Mutations in a minibinder directed at a bacterial HPt domain-containing protein

The target was a bacterial HPt domain-containing protein, modelled with the sequence: MIYGKKSMNKQEIEFQESFLIIQKNYILKLQKQILRINIIKTELKADPPDENLLKELYQLAHSICGSSAMFNLLRISDIACELESLLKAILNSNTKYTNQYSQIVDLINQLNNKLSELEN

The starting minibinder had the sequence: MSEEERLIRRILKLLKEFAYKPDEPDEEAKKELEELMEEVKELREKGRSFGLFAYRILFRIYARFYL

Predicted structure:
């Protein structure tokens, strides 16, 4: 094999540069999604649950989980996928919302922390 | 233009399309993804290097829609 991982050719460099531009465009969409998640967080209460807010939060987490991985935002994807799974379990009545409320808030806080690291 | 360079440019084109509508790729984008996966597999079987970062991105696109 002529190429090694340590020796990047011109095409690999050009791909990484072009990828970073595309990734920055995706991050603008991600910022809007996390802004909506933060609004939902302020509206959620530990008790009672709001099923419409939980469904919207689930849809946002599902979208971020899949899309952020494609753009190599793996820490954000991992957090979003964990939030998605938790919300799916709540919405399917496999766990009680009130037992999981603090974990929902913690995962949202983790999303904000990782997004802040990207913006810097 | 090398075979690897053509594949990388096709991956970037696919990513640009997903940046505009990341939730619902059209059927042509899915078909292109399948062709790219097969061509990269053939390249690696021939012992030709394909960029690890580009391959990881290609696989993550594939995983989003097929796994």
């Amino acid at each position: 094999m002529i190429y090694g991982k340590k020796s990047m050719n011109k095409q690999e460099i050009e791909f990484q540069e072009s990828f970073l531009i595309i990734q920055k465009n995706y991050i603008l969409k991600l910022q809007k999604q996390i802004l909506r998640i933060n609004i939902i967080k302020t509206e959620l209460k530990a008790d009672p649950p709001d099923e419409n807010l939980l469904k919207e939060l689930y849809q946002l987490a599902h979208s971020i989980c899949g899309s952020s991985a494609m753009f190599n935002l793996l820490r954000i994807s991992d957090i979003a996928c964990e939030l998605e799974s938790l919300l799916k379990a709540i919405l399917n009545s496999n766990t009680k919302y009130t037992n999981q409320y603090s974990q929902i808030v913690d995962l949202i806080n983790q999303l904000n922390n990782k997004l802040s690291e990207l913006e810097n | 233009m090398s075979e690897e360079e053509r594949l990388i440019r096709r991956i970037l084109k696919l990513l640009k399309e997903f940046a505009y509508k990341p939730d619902e790729p059209d059927e042509e984008a899915k078909k292109e993804l399948e062709e790219l996966m097969e061509e990269v597999k053939e390249l690696r079987e021939k012992g030709r290097s394909f960029g690890l970062f580009a391959y990881r991105i290609l696989f993550r696109i594939y995983a989003r829609f097929y796994l």

All structures and outcomes were computed by a predictive model, and none was confirmed by experiment.

Design 1 introduced A19->L/G51->A/R60->E into the starting binder. A19, in helix 1, had rested on target F71, loop residue G51 had grazed target E12, and R60, in helix 3, had hydrogen-bonded to target N72 and touched target L74. The result was a predicted gain, and all three mutations were kept. L19 reached target Y26 as well as F71, E60 lay against target A69, and A51 made no stable contact. Binder R48 and S49 also formed a salt bridge and a hydrogen bond, respectively, with target E12. Leucine plausibly covered the two aromatic rings better than alanine, although its contribution was not isolated.

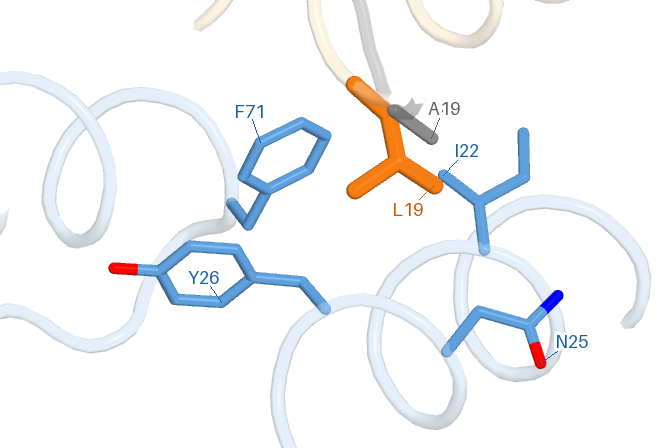
A19->L beside target I22, N25, Y26 and F71, with the old side chain in gray, the new one in orange and target residues in blue. These views use one predicted model apiece and draw its polar contacts as dashes; the description keeps to bonds found in a majority of the models.

Design 2 added E4->Q/L15->K/S49->A to design 1. In helix 1, E4 had brushed target N9 and Q11 and L15 had packed against target F19, while loop residue S49 had hydrogen-bonded to target E12. This was a far poorer predicted binder and was dropped. No reliable binding mode emerged. The cost of burying a charged lysine beside a phenylalanine was a likely cause, but removing the serine hydroxyl may have contributed.

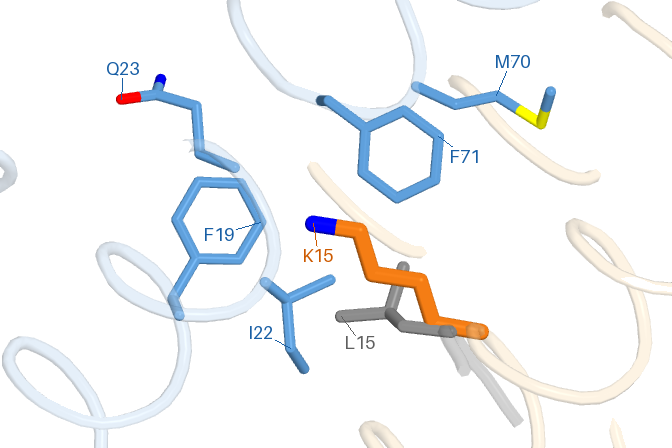
L15->K overlaid on the pose of design 1, with target F19, I22, M70 and F71.

Design 3 carried only F53->M, in helix 3, where the phenylalanine had touched target I2, Y3, F15, F19 and N72. The mutation was computed to be strongly unfavorable relative to design 1, and the binder could not be placed with confidence. Methionine is also hydrophobic, so its flexible, unbranched chain probably lacked the shape needed beside target F15 and F19.

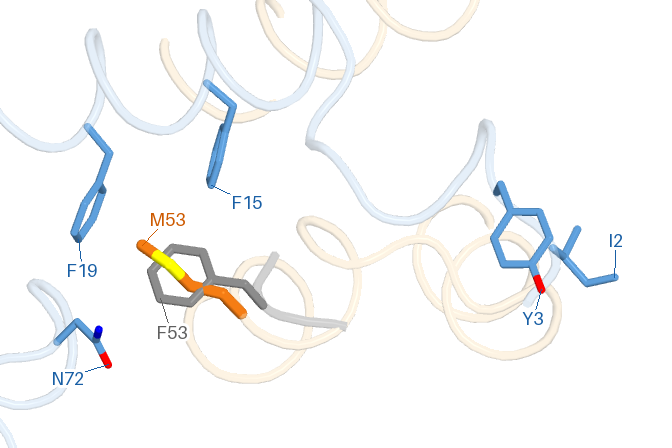
F53->M among target I2, Y3, F15, F19 and N72.

Design 4 combined I8->L/L15->Y/R56->Q. I8, in helix 1, had contacted target Q11 and F15, L15 had met target F19, and R56, in helix 3, had hydrogen-bonded to target N72. A large predicted loss left design 1 as the best design so far. The complex was too uncertain for contacts to be assigned. Tyrosine may have been too bulky or polar for the space beside target F19, though either accompanying mutation could share responsibility.

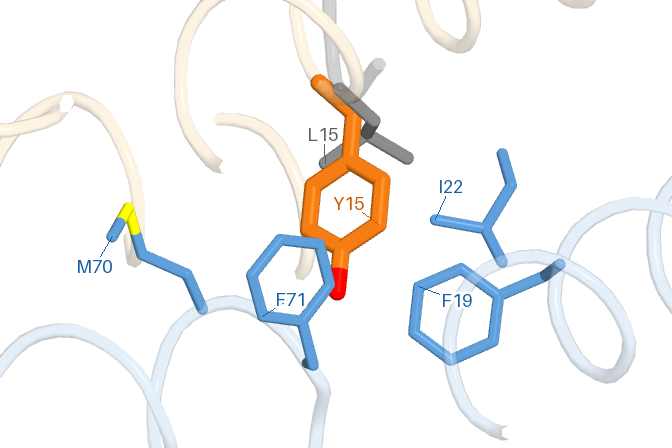
L15->Y superimposed on the pose of design 1, near target F19, I22, M70 and F71.

Design 5 made three hydrophobic exchanges, L15->I/F50->L/F53->M. L15 had touched target F19, loop residue F50 had lain against target Y3, E12 and F15, and F53 had occupied the site around target F15 and F19. The set was expected to reduce affinity sharply and was discarded. It gave no dependable pose. Because F53->M alone had behaved similarly, little could be concluded about the other two mutations.

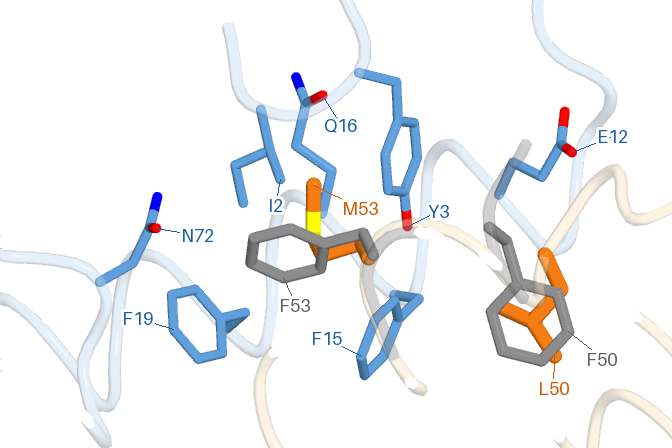
F53->M and F50->L placed on the pose of design 1, with target Y3, E12, F15, F19 and N72.

Design 6 applied L19->Y/S49->A/R64->Y to design 1. L19 had contacted target Y26 and F71, S49 had hydrogen-bonded to target E12, and R64, in helix 3, had rested on target G66. The combination was computed to be highly unfavorable and was not retained. Y19 kept the same partners and Y64 added target M70, but A49 only skimmed target Y3, and binder F50 left target F15. A loosened loop or a poorly fitting tyrosine might have been responsible, but the contacts did not settle which.

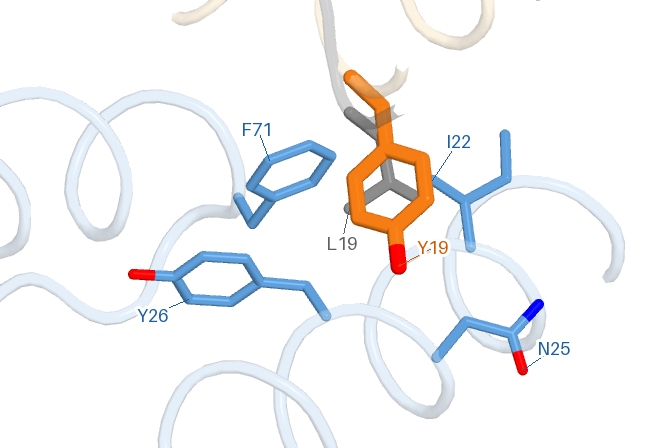
L19->Y next to target I22, N25, Y26 and F71.

Design 7 changed the residue lying on target G66 through the single mutation R64->K. Predicted affinity was essentially unchanged, so design 1 remained the best design so far. K64 still touched target G66, suggesting that either long, positively charged side chain could lie over this glycine.

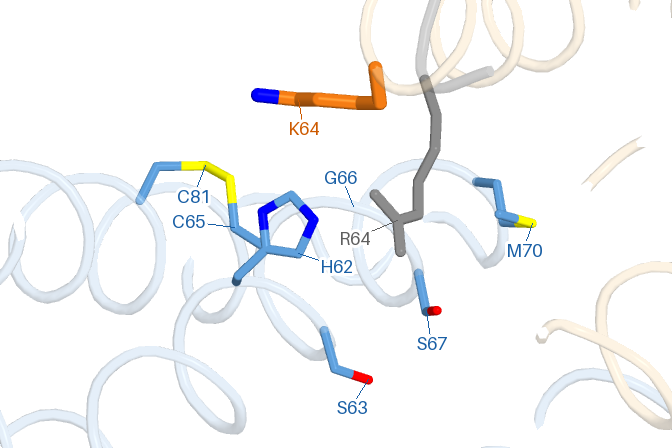
R64->K with target S63, G66, S67 and M70.

Design 8 tested I61->M, in helix 3, where isoleucine had packed against target M70. It was a better predicted binder than design 1 and replaced it. M61 stayed on target M70, while binder L15 gained target I22 and F71 and binder L19 gained target N25. Binder R48 lost its salt bridge, and binder F65 left target M70. The longer, more pliable methionine may have let helix 1 settle more closely onto the target's hydrophobic surface.

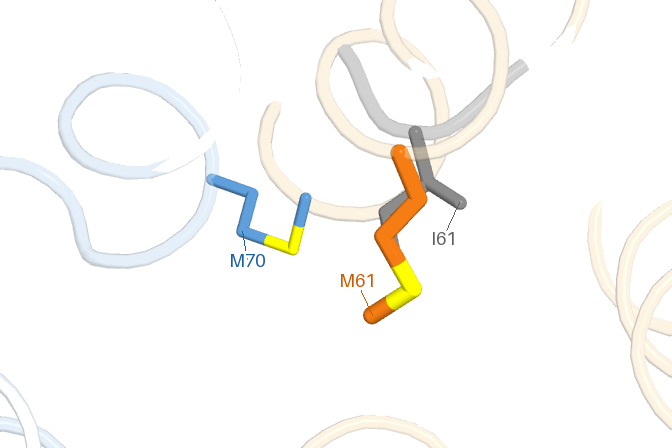
I61->M against target M70.

Design 9 added I8->Q/F50->V to design 8. I8 had touched target Q11 and F15, and the backbone of F50 had hydrogen-bonded to target E12. The pair was expected to enhance affinity, making this the best design so far. Q8 retained target F15, whereas V50 had no persistent partner. Binder L12 gained target F19, binder L15 gained target M70 and binder A51 met target E12, although binder S49 lost its hydrogen bond. The benefit may have come indirectly from closer packing of helix 1, and could not be assigned to either mutation alone.

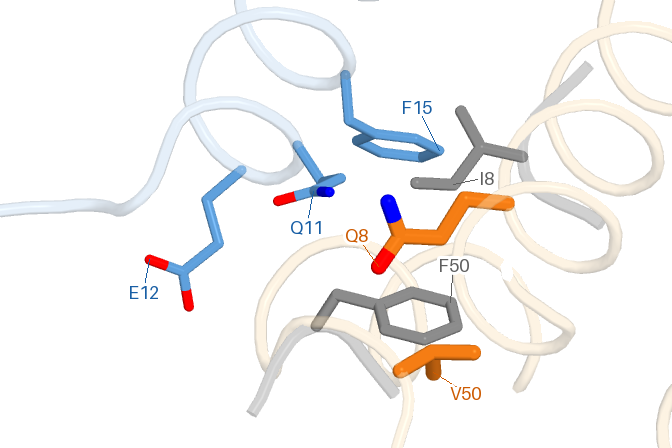
I8->Q and F50->V with target Q11, E12 and F15.

Design 10 introduced L19->P/F53->Y/I57->L. L19 had contacted target N25, Y26, K29 and F71, F53 had contacted target F15, Q16, F19 and N72, and I57, in helix 3, had touched target F19. The predicted loss against design 9 was large, and no trustworthy arrangement of the complex was found. Proline, which lacks a backbone amide hydrogen, may have distorted the end of helix 1 while removing the leucine's contacts. The added hydroxyl at binder position 53 and the altered branching at 57 may also have interfered.

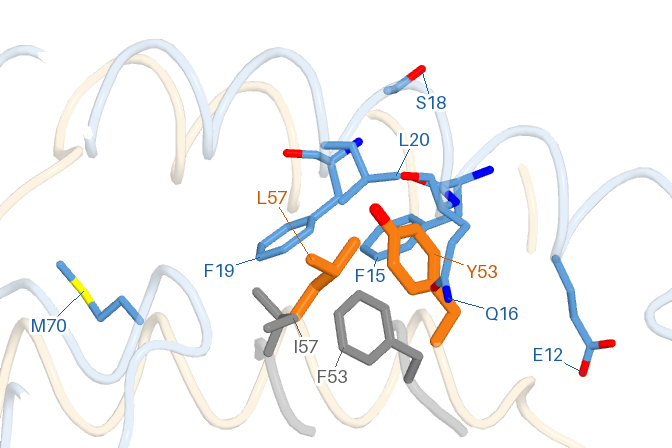
F53->Y and I57->L overlaid on the pose of design 9, with target F15, Q16, F19 and M70.

Design 11 applied Q8->V/L12->M to helix 1 of design 9. Q8 had rested on target F15, and L12 on target F15, S18, F19 and I22. The variant was a much poorer predicted binder and was set aside. Both new residues kept the same partners, so the contacts did not explain the result. Valine's low helix propensity and methionine's greater flexibility were possible factors.

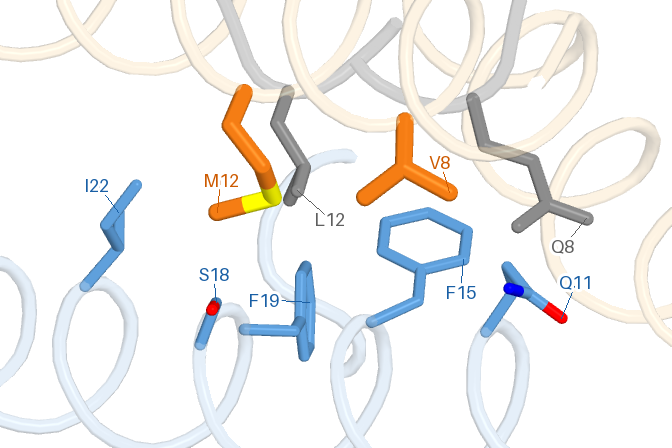
L12->M and Q8->V facing target Q11, F15, S18, F19 and I22.

Design 12 carried I57->V, shortening a side chain that had leaned on target F19. The mutation was computed to be about neutral, and design 9 was kept. V57 touched both target F15 and F19, which suggested that a slightly smaller branched hydrophobic residue served equally well there.

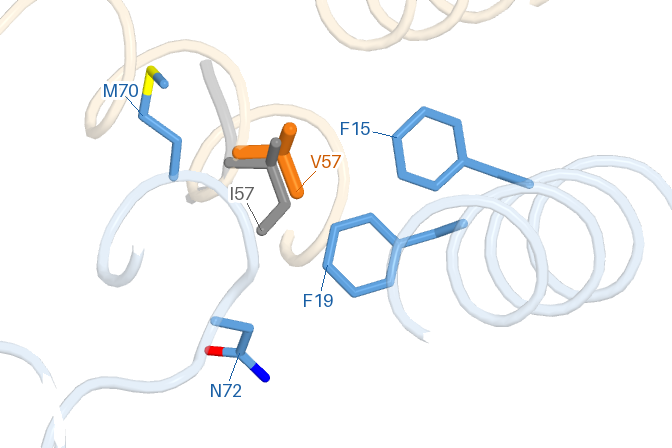
I57->V near target F15, F19, M70 and N72.

Design 13 contained only E60->S, at a position where glutamate had lain against target A69. It was expected to reduce affinity greatly and was not carried forward. S60 made only glancing contact with target A69 and M70, while binder F53 picked up target Y3. Serine was probably too short to cover this surface, although the lost charge or its weaker helix preference could also have mattered.

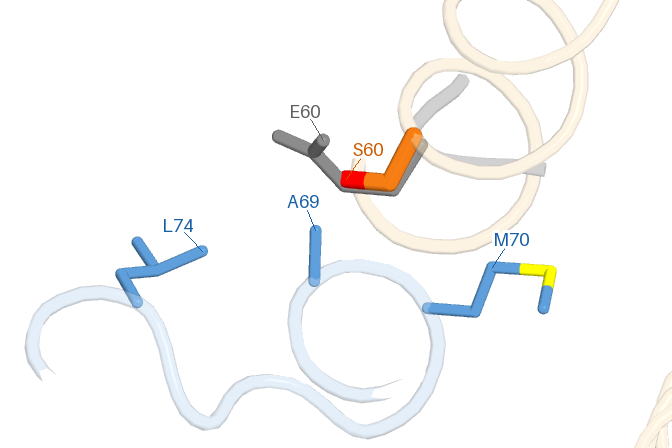
E60->S beside target A69, M70 and L74.

Design 14 combined E45->R/F53->L. E45, in helix 2, had made no lasting contact, whereas F53 had engaged target F15, Q16, F19 and N72. There was no appreciable predicted gain or loss, and design 9 stayed the best design so far. R45 likewise found no stable partner, L53 preserved the phenylalanine's contacts, and binder E60 gained target M70. An aromatic ring thus appeared dispensable at binder position 53. Branched leucine may have filled the site better than methionine, although the two were tested in different backgrounds.

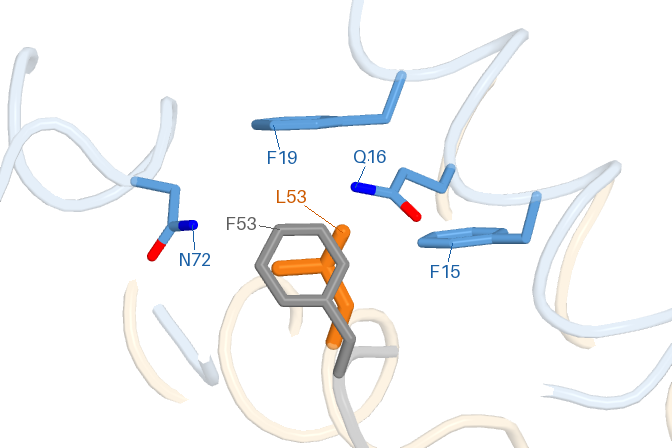
F53->L among target F15, Q16, F19 and N72.

Design 15 introduced L15->I/F53->L/I57->F. L15 had contacted target F19, I22, M70 and F71, and both F53 and I57 had also pressed on target F19. The set was computed to be strongly unfavorable compared with design 9, and the binder's placement was uncertain. Since F53->L had been tolerated, the likelier causes were a misfit of beta-branched isoleucine at binder position 15, crowding by phenylalanine at 57, or both.

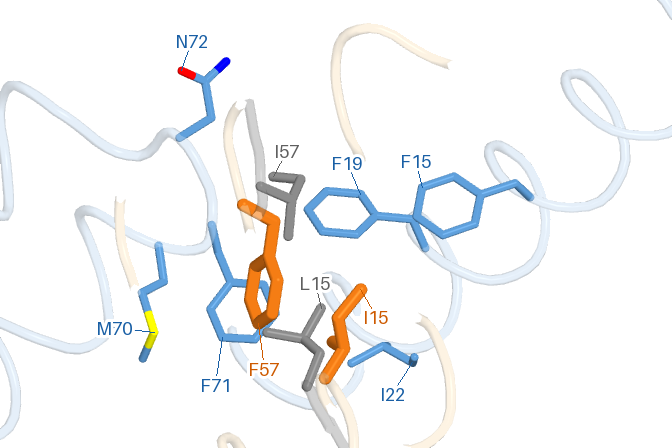
L15->I and I57->F with target F15, F19, I22, M70 and F71.

Design 16 tested L52->E at the start of helix 3, where leucine had only brushed target E12. A large predicted loss followed, and the mutation was discarded. E52 held no stable contact, and although binder E60 gained target M70, binder A51, F53 and A54 lost target E12, Q16 and F15, respectively. Repulsion between the new carboxylate and target E12 may have pushed this segment away.

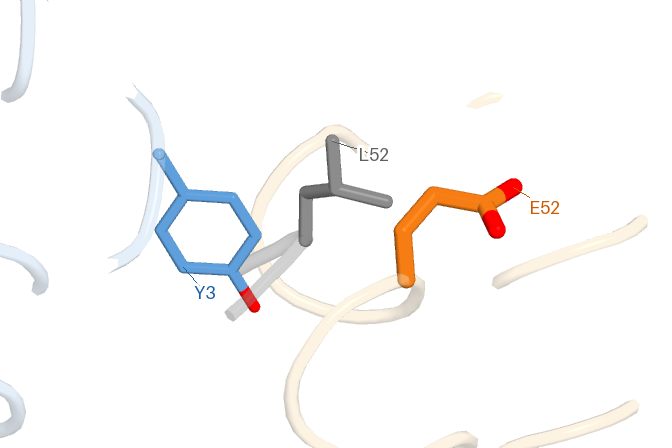
L52->E shown with target Y3.

Design 9 was the best overall and a far better predicted binder than the starting design. It carried I8->Q/A19->L/F50->V/G51->A/R60->E/I61->M, had a confidently modelled interface, and had the sequence: MSEEERLQRRILKLLKEFLYKPDEPDEEAKKELEELMEEVKELREKGRSVALFAYRILFEMYARFYL

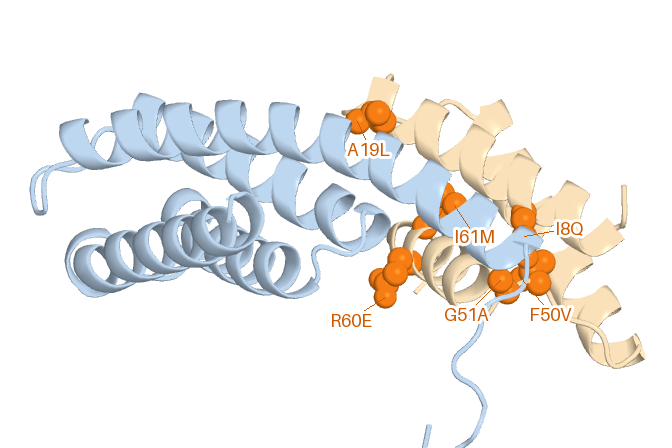
The final complex, with the target in pale blue, the binder in pale orange and side chains that differ from the start as orange spheres.

Overall, the predictions favored a binder whose helices 1 and 3 covered the hydrophobic surface formed by target F15, F19, I22, M70 and F71. In binder helix 1, leucines at 12, 15 and 19 carried much of the interface, and glutamine was accommodated at 8. In helix 3, the predictions favored phenylalanine or leucine at 53, isoleucine or valine at 57, glutamate over serine at 60, methionine over isoleucine at 61, and arginine or lysine at 64. Single mutations argued against methionine at binder position 53, serine at 60 and glutamate at 52, near target E12. Replacing binder L12 or L15, or placing proline or tyrosine at 19 or phenylalanine at 57, also accompanied large predicted losses, though these changes were tested only alongside other mutations.